The binder covered a mostly helical face of ADP-ribosylation factor-like protein 3 (ARL3), a small GTPase, here from Neoptera insects. This surface had a hydrophobic middle, bordered by charged side chains and polar loops.

Target sequence: MGLLSFLRKILGSKTKEVKILLLGLDNAGKTTLLKGLAKEDIEHVTPTVGFNIKTVRSQGFRLNVWDIGGQRRIREYWKKYFNEVDVLIYMIDSSDKQRFEESGYELVMLLSEEELQDVPVLIFANKQDLENAANISEIIEAFNLTMLNNRAWQIQPCSATLKEGIKEGMEWIGQTMKKK

The starting design was a 75-residue minibinder: MSERGRELVDSGDFDEFEADLRALGESELADRLKELFDRQFRRLDRARDERSREAIKEIIAMAAVLLERHVAARQ

This is the structural model for those sequences.
């Protein structure tokens, strides 16, 4: 059973499309995760001018995926993708400690958006298969995640390449969304 | 959160940190953080309910902690 089918089973029968925003710095593993979720059942969407935004629809889910960061002017264009988001997935390359500060600022900027105020956040601490990957405690401290007290959130260690920890993240999403 | 970070959250006065960031050559980050703080404090001024106010304060507090760490590390 695929990961989106598993998530759909947890959520039950619903007629409404579930909208997922999948973000993180470049090279965080977003494309690998997307392919695992969609199992190559990807509807191609041409990138909008000046952006590398992928939209995939599969099994009643809409996933919008892009590298976060970049020029300030382009950020205003991204806001149209924040409407009606059901869950945010934020990918972190656990082995790239040099970029934790950059990723932390981008996460804070993202969470400051009014359209995302009540959206549950699943943080994938990806690439845990690598020897130098930061552990969960290091990431929680570096990103100051314990300050997220008024929002449903979870950090999940994973390896998108090895398909480890992803199902646990989907289970958290399913349970959290059932309570919305 | 340090006393200085708490004062930033309470006052909403970003000017000193903005100047520090620009002096460090981080004008793009300064612009982005100023916009964040200005927006969040306007939202806080308008918010009527405790849950919304706490959510807004959460974002301000996270940003302030990261900002203080960033500036201190560059000093």
């Amino acid at each position: 059973m695929g990961l989106l089918s598993f998530l759909r089973k947890i959520l039950g029968s619903k007629t409404k499309e579930v909208k997922i925003l999948l973000l993180g710095l470049d090279n965080a593993g977003k494309t690998t995760l997307l392919k695992g979720l969609a199992k190559e059942d990807i509807e191609h969407v041409t990138p909008t001018v000046g952006f590398n935004i992928k939209t995939v629809r599969s099994q009643g889910f809409r996933l919008n995926v892009w590298d976060i960061g970049g020029q300030r002017r382009i950020r205003e264009y991204w806001k149209k993708y924040f409407n009606e988001v059901d869950v945010l997935i934020y990918m972190i390359d656990s082995s790239d400690k040099q970029r934790f500060e950059e990723s932390g600022y981008e996460l804070v900027m993202l969470l400051s958006e009014e359209e995302l105020q009540d959206v549950p956040v699943l943080i994938f601490a990806n690439k845990q298969d690598l020897e130098n990957a930061a552990n969960i405690s290091e990431i929680i401290e570096a990103f100051n995640l314990t300050m997220l007290n008024n929002r449903a959130w979870q950090i999940q260690p994973c390896s998108a390449t090895l398909k480890e920890g992803i199902k646990e993240g989907m289970e958290w999403i399913g349970q959290t969304m059932k309570k919305k | 959160m340090s006393e200085r970070g708490r004062e930033l959250v309470d006052s909403g006065d970003f000017d000193e940190f903005e100047a520090d960031l620009r002096a460090l050559g981080e004008s793009e980050l300064a612009d982005r953080l100023k916009e964040l703080f200005d927006r969040q404090f306007r939202r806080l001024d308008r918010a009527r309910d405790e849950r919304s106010r706490e959510a807004i304060k959460e974002i301000i507090a996270m940003a302030a902690v990261l900002l203080e760490r960033h500036v201190a590390a560059r000093q």

Its third and fourth helices laid L29, L33, L36, I59, M62 and L66 across a patch formed by target residues including Y105, V108, M109, L111 and M147. Around this patch, binder arginines paired with the target's E101, E106 and D118, while binder E58 reached the target loop at L148 to N150.

Nothing here was measured: the structures were computed, and every statement about binding was inferred from them. Each variant was built on the best design so far, called the working design, and compared with it.

## Variant 1: D10E

Versus the starting design, D10E was predicted to bind better. This position in the binder's first helix made no steady target contact with either side chain, so any effect was presumably indirect. Elsewhere, binder R69 gained a salt bridge to target E141, while binder R39 lost one to target E113. D10E entered the working design.

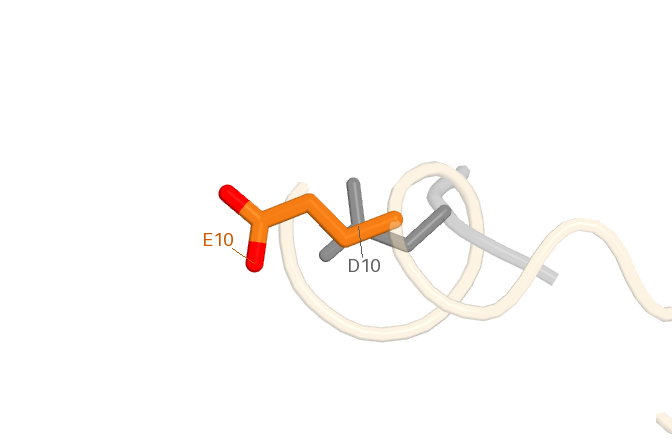
D10E, with the old binder laid onto the new pose and no target residue near enough to draw; close-ups show old side chains in gray, new ones in orange and target residues in blue. Here and below, any dashes link polar atoms that lie close in one sampled model; the text follows the consensus of the predictions, so the two can differ.

## Variant 2: R39Y and V65I

R39Y with V65I was a probable large impairment. Binder R39 had sat near the like-charged target K79, and binder V65 had rested against target M147. The variant could not be placed reliably on the target, so neither mutation could be singled out, and both were dropped.

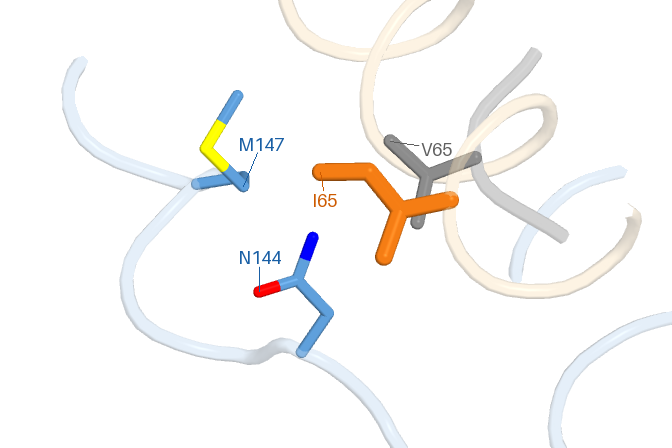
V65I beside target N144 and M147.

## Variant 3: L36I

After L36I, the binder likely bound far more loosely. The leucine, in the third helix, had nestled against target V108, M109 and S112. Isoleucine is equally hydrophobic but branches closer to the backbone, which can alter helix packing. With no dependable model of the complex, the cause stayed uncertain, and the working design was unchanged.

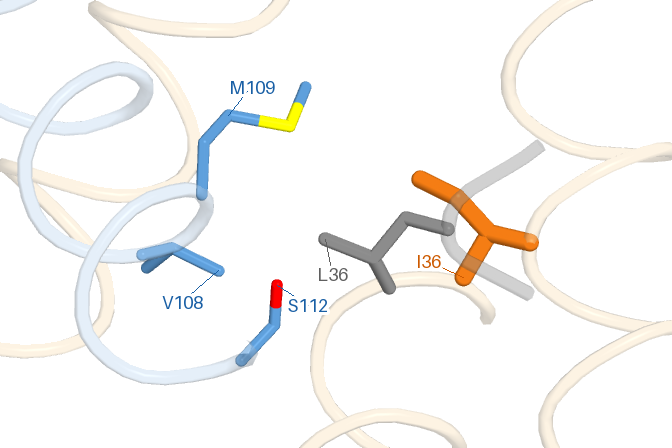
L36I laid onto the earlier design's pose, with target V108, M109 and S112.

## Variant 4: S52Y and E58L

Put simply, S52Y with E58L was expected to make the binder stick much less tightly. In the fourth helix, S52 had hydrogen-bonded to target Q117, and E58 to the target backbone at N149 and N150 and the N150 side chain. Leucine cannot make such side-chain bonds, and tyrosine is far bulkier than serine. Either could have mattered, but no trustworthy pose emerged. Neither was kept.

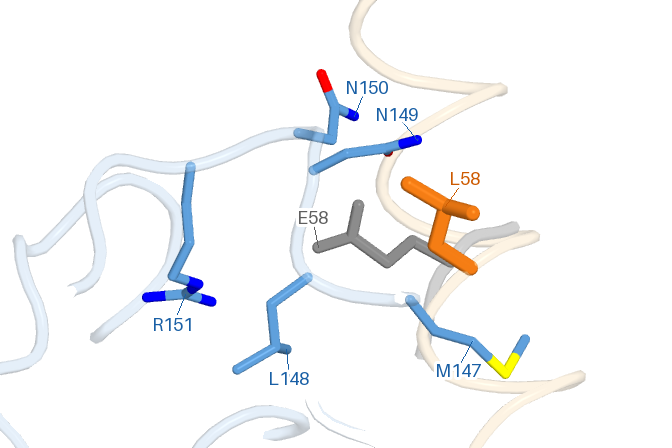
E58L beside the target stretch from M147 to R151.

## Variant 5: E58Q

E58Q had no expected effect on affinity. Glutamine, of similar size but uncharged, only grazed target M147, N149 and N150. Meanwhile, binder L33 picked up contact with target Y105, and binder Q40 with target S112. The glutamate's hydrogen bonds therefore seemed dispensable, though with no clear gain E58 stayed.

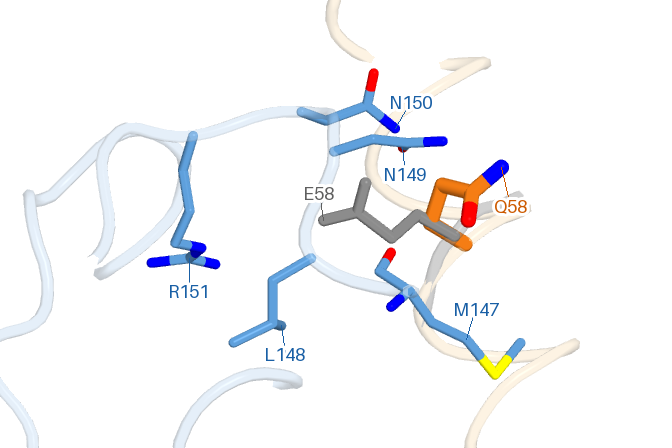
E58Q with target residues M147 to R151.

## Variant 6: Q40R and I59K

Versus the working design, the variant with Q40R and I59K was probably much the weaker binder. Binder Q40 had hydrogen-bonded to the backbone of target S112, and binder I59 had lain against target L111 and S112. Burying a lysine's charge there could be costly, but the pose was unresolved and the arginine may have contributed. Both were discarded.

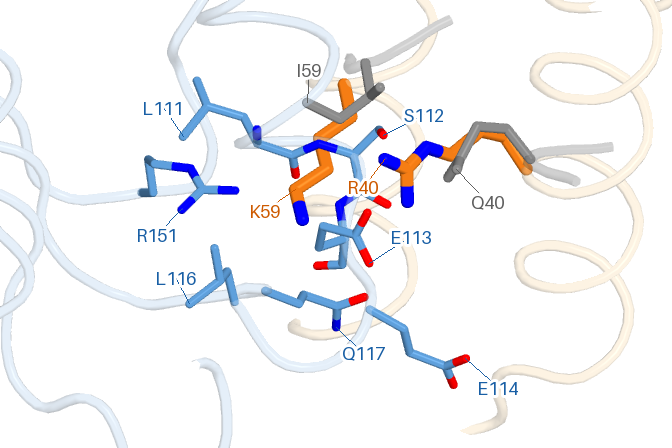
I59K and Q40R laid onto the earlier design's pose, near target L111, S112, E113, E114 and Q117.

## Variant 7: R32K

R32K was predicted to bind far worse than the working design. Lysine kept the arginine's salt bridge to target E106 and its contact with target M109, but no longer touched target R75. Farther away, binder E54 lost its backbone hydrogen bond to target N150. These modest shifts did not readily explain the drop, although preserving the charge was apparently not enough. R32 was retained.

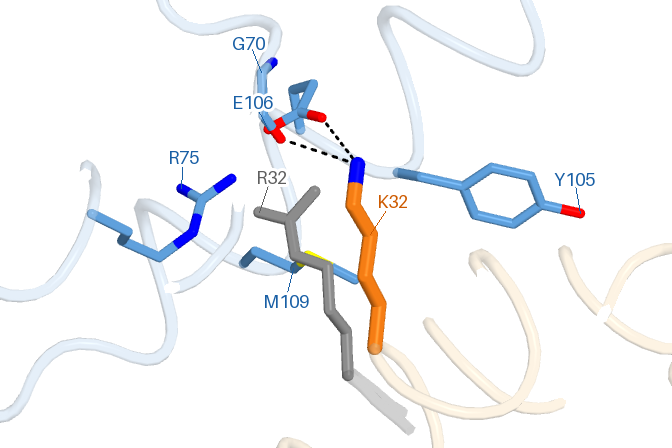
R32K among target G70, R75, Y105, E106 and M109.

## Variant 8: L36Q and E54D

L36Q with E54D probably impaired binding severely. Glutamine still touched target M109 and formed a hydrogen bond to target S112, but lost target V108. Binder R32 and L33 also lost contact with M109. Aspartate at binder position 54 preserved the backbone bond to target N150. A polar group disturbing the hydrophobic patch was a plausible cause, though it was not tested alone. Neither mutation was carried forward.

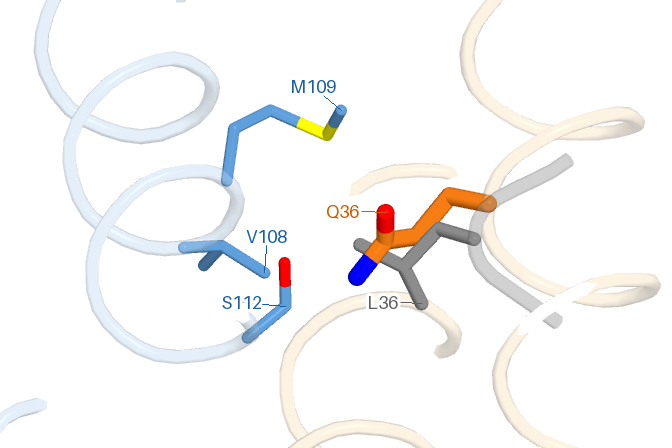
L36Q facing target V108, M109 and S112.

## Variant 9: E58P

After E58P, the binder likely bound about as before. Proline merely brushed target M147 through N150, and binder S52 lost its hydrogen bond to target Q117, while binder L33 and L66 added contacts with target Y105. Proline usually strains a helix, so this tolerance was surprising, but it again suggested that the glutamate's bonds were optional. The working design stood.

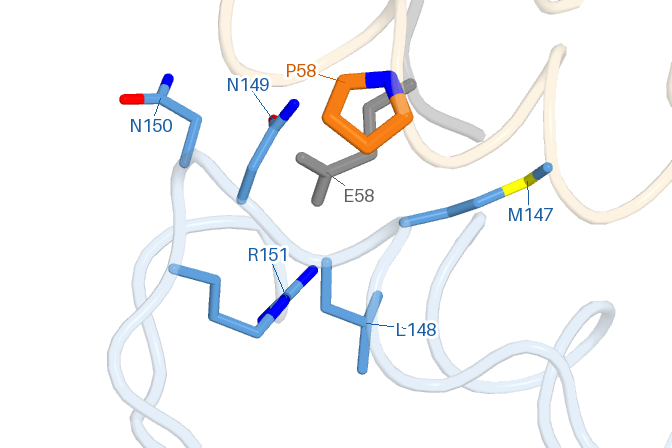
E58P next to target M147 through R151.

## Variant 10: K34Y

K34Y was expected to make the binder stick less tightly. Neither side chain at this third-helix position touched the target steadily, so the contacts offered no explanation. An effect on the binder's own fold was possible, and the lysine stayed.

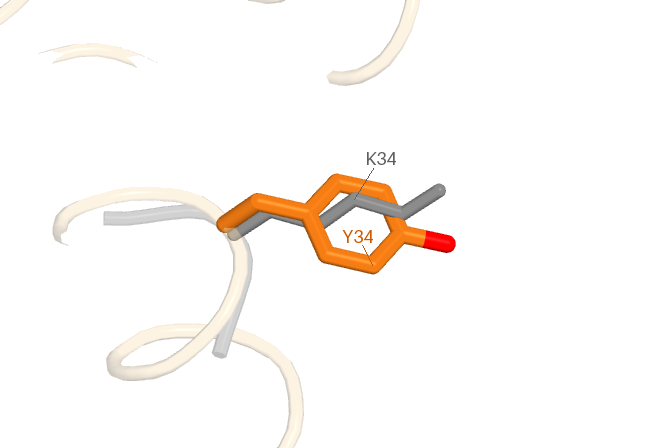
K34Y, with no target residue close enough to draw.

## Variant 11: E28D and L36I

The predicted effect of E28D with L36I on affinity was beneficial. The shorter aspartate gave up a salt bridge to target R75, and the isoleucine touched target M109 and S112 but not V108. Binder L33 moved from target M109 to Y105, binder Q40 settled against target S112, and binder R39 regained its salt bridge to target E113.

L36I alone had fared far worse on the same background, so E28D made the difference in the presence of isoleucine. The contacts did not reveal how, and E28D was never tried by itself. Both joined the working design.

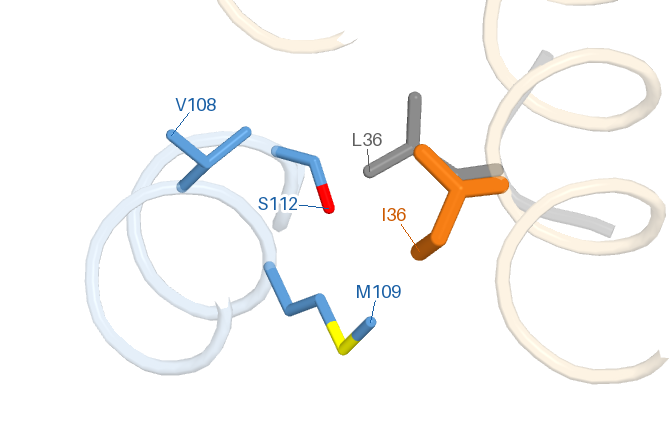
L36I with target V108, M109 and S112.

## Variant 12: E58M

Versus the working design, E58M was probably a far weaker binder. Methionine touched only target M147, losing the glutamate's bonds to the neighbouring loop. Glutamine and proline had lost those bonds harmlessly in the previous working design, so a better inference was that a long hydrophobic side chain suited this polar edge poorly. The mutation was dropped.

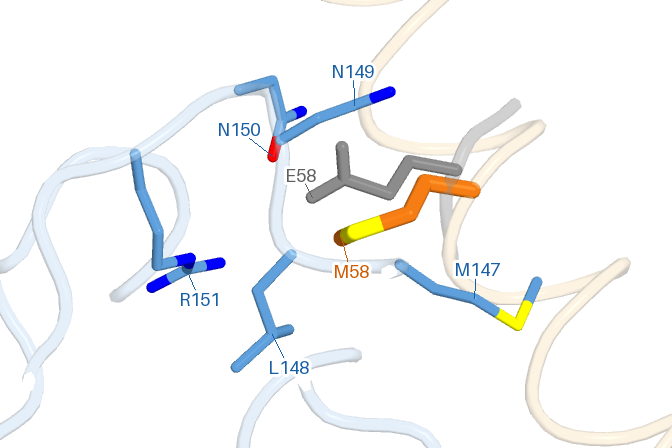
E58M alongside target M147 to R151.

## Variant 13: D31W and L67V

D31W with L67V was predicted to bind much worse. Tryptophan lay against target R72 in place of the aspartate's salt bridge. At binder position 67, a backbone hydrogen bond to target Y105 disappeared, and binder H70 no longer rested on target E101. New contacts, including binder I36 with target V108, apparently did not compensate. The two mutations could not be separated, and neither was kept.

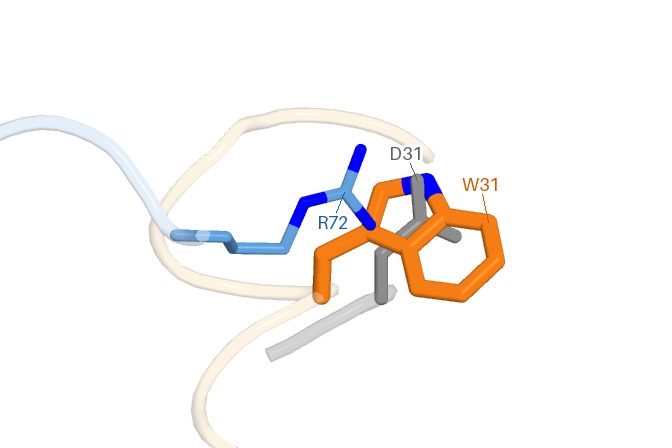
D31W beside target R72.

## Variant 14: R32Y and S52H

R32Y with S52H was a probable major setback. Tyrosine removed the charge that had paired binder R32 with target E106, and histidine replaced the small serine bonded to target Q117. The modelled complex was too uncertain to show new contacts or apportion the loss. The working design kept R32 and S52.

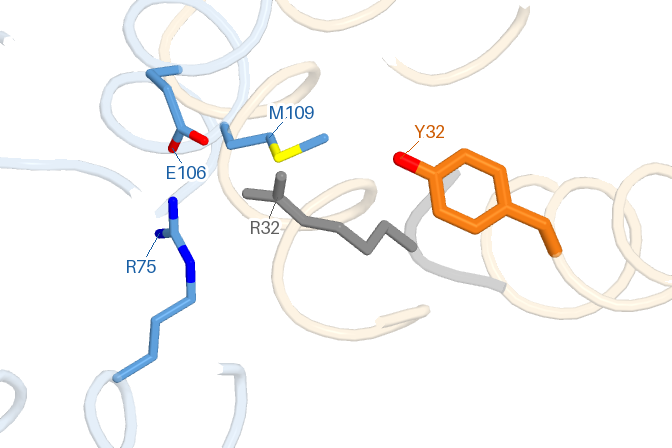
R32Y laid onto the earlier design's pose, with target R75, E106 and M109.

## Variant 15: R46H and R69K

After R46H and R69K, the binder likely bound much as before. Histidine lost the salt bridge to target E114. Lysine kept a hydrogen bond to target N144 but lost both the salt bridge and the backbone bond to target E141. These peripheral pairs seemed to add little, perhaps because water competes for exposed charges. The mutations were not adopted.

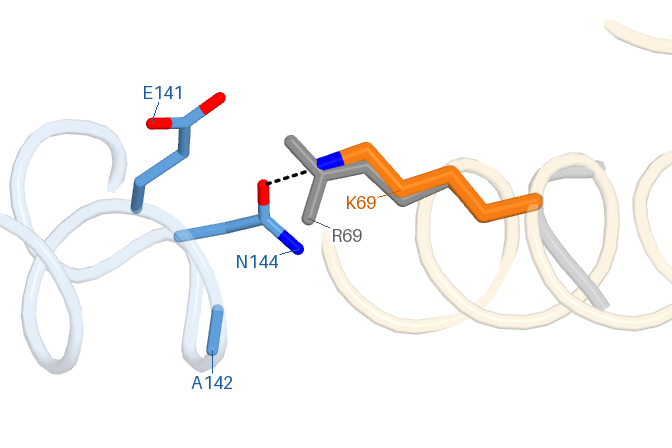
R69K near target E141, A142 and N144.

## Variant 16: A63L

Put simply, A63L was expected to make the binder stick more tightly. The alanine, in the fourth helix, had scarcely reached target V108, whereas leucine packed against it. Binder I59 also gained contact with V108, binder L33 with target M109, and binder H70 with target Y105. The larger side chain probably filled spare room in the hydrophobic patch, outweighing hydrogen bonds lost by binder R39 and R69. A63L was kept.

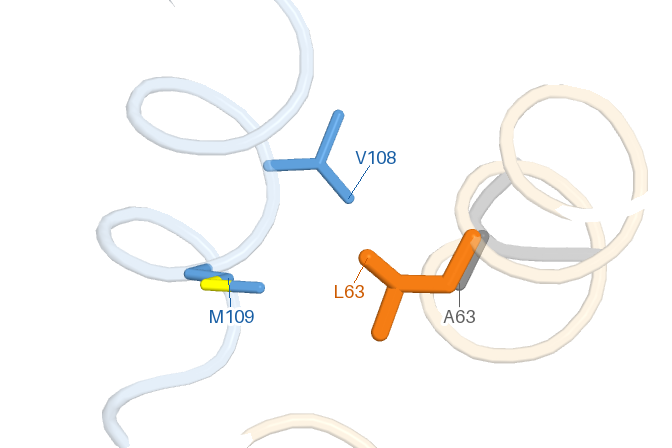
A63L with target V108 and M109.

## What the target wants from a binder

The best design overall carried D10E, E28D, L36I and A63L. It had a confidently modelled interface and was predicted to bind far better than the start.

Final sequence: MSERGRELVESGDFDEFEADLRALGESDLADRLKEIFDRQFRRLDRARDERSREAIKEIIAMLAVLLERHVAARQ

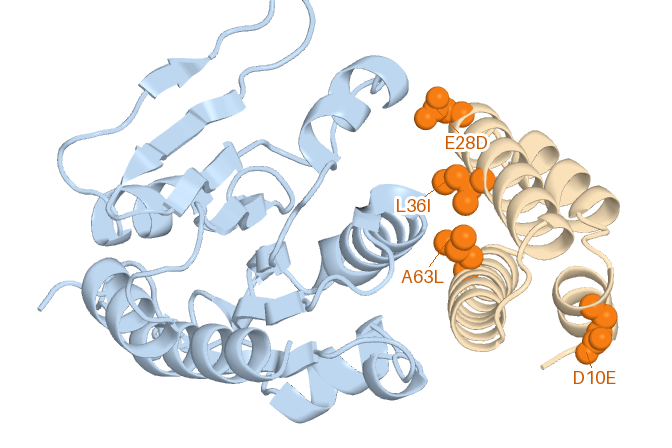
The whole final complex, with the target in pale blue, the binder in pale orange and side chains that differ from the start as orange spheres.

The predictions favored hydrophobic cover over target Y105, V108, M109, L111 and M147. Binder L29, L33, I36, I59, M62, L63 and L66 supplied it, although L29, L33, M62 and L66 were never varied. The clearest lesson was to reach target V108 with leucine rather than alanine at binder position 63. Position 36 took leucine, or isoleucine when accompanied by D28.

At the rim, the predictions favored arginine at binder position 32, facing target E106, and a small serine at 52, facing target Q117, though the serine was only replaced in paired mutations. Position 58 accepted glutamate, glutamine or proline, and the salt bridges from 46 and 69 appeared expendable.

The models argued against methionine at binder position 58 and lysine at 32. More tentatively, they discouraged leucine at 58 and polar or charged side chains at 36 and 59. Positions off the interface also mattered, with glutamate favored at 10 and tyrosine disfavored at 34.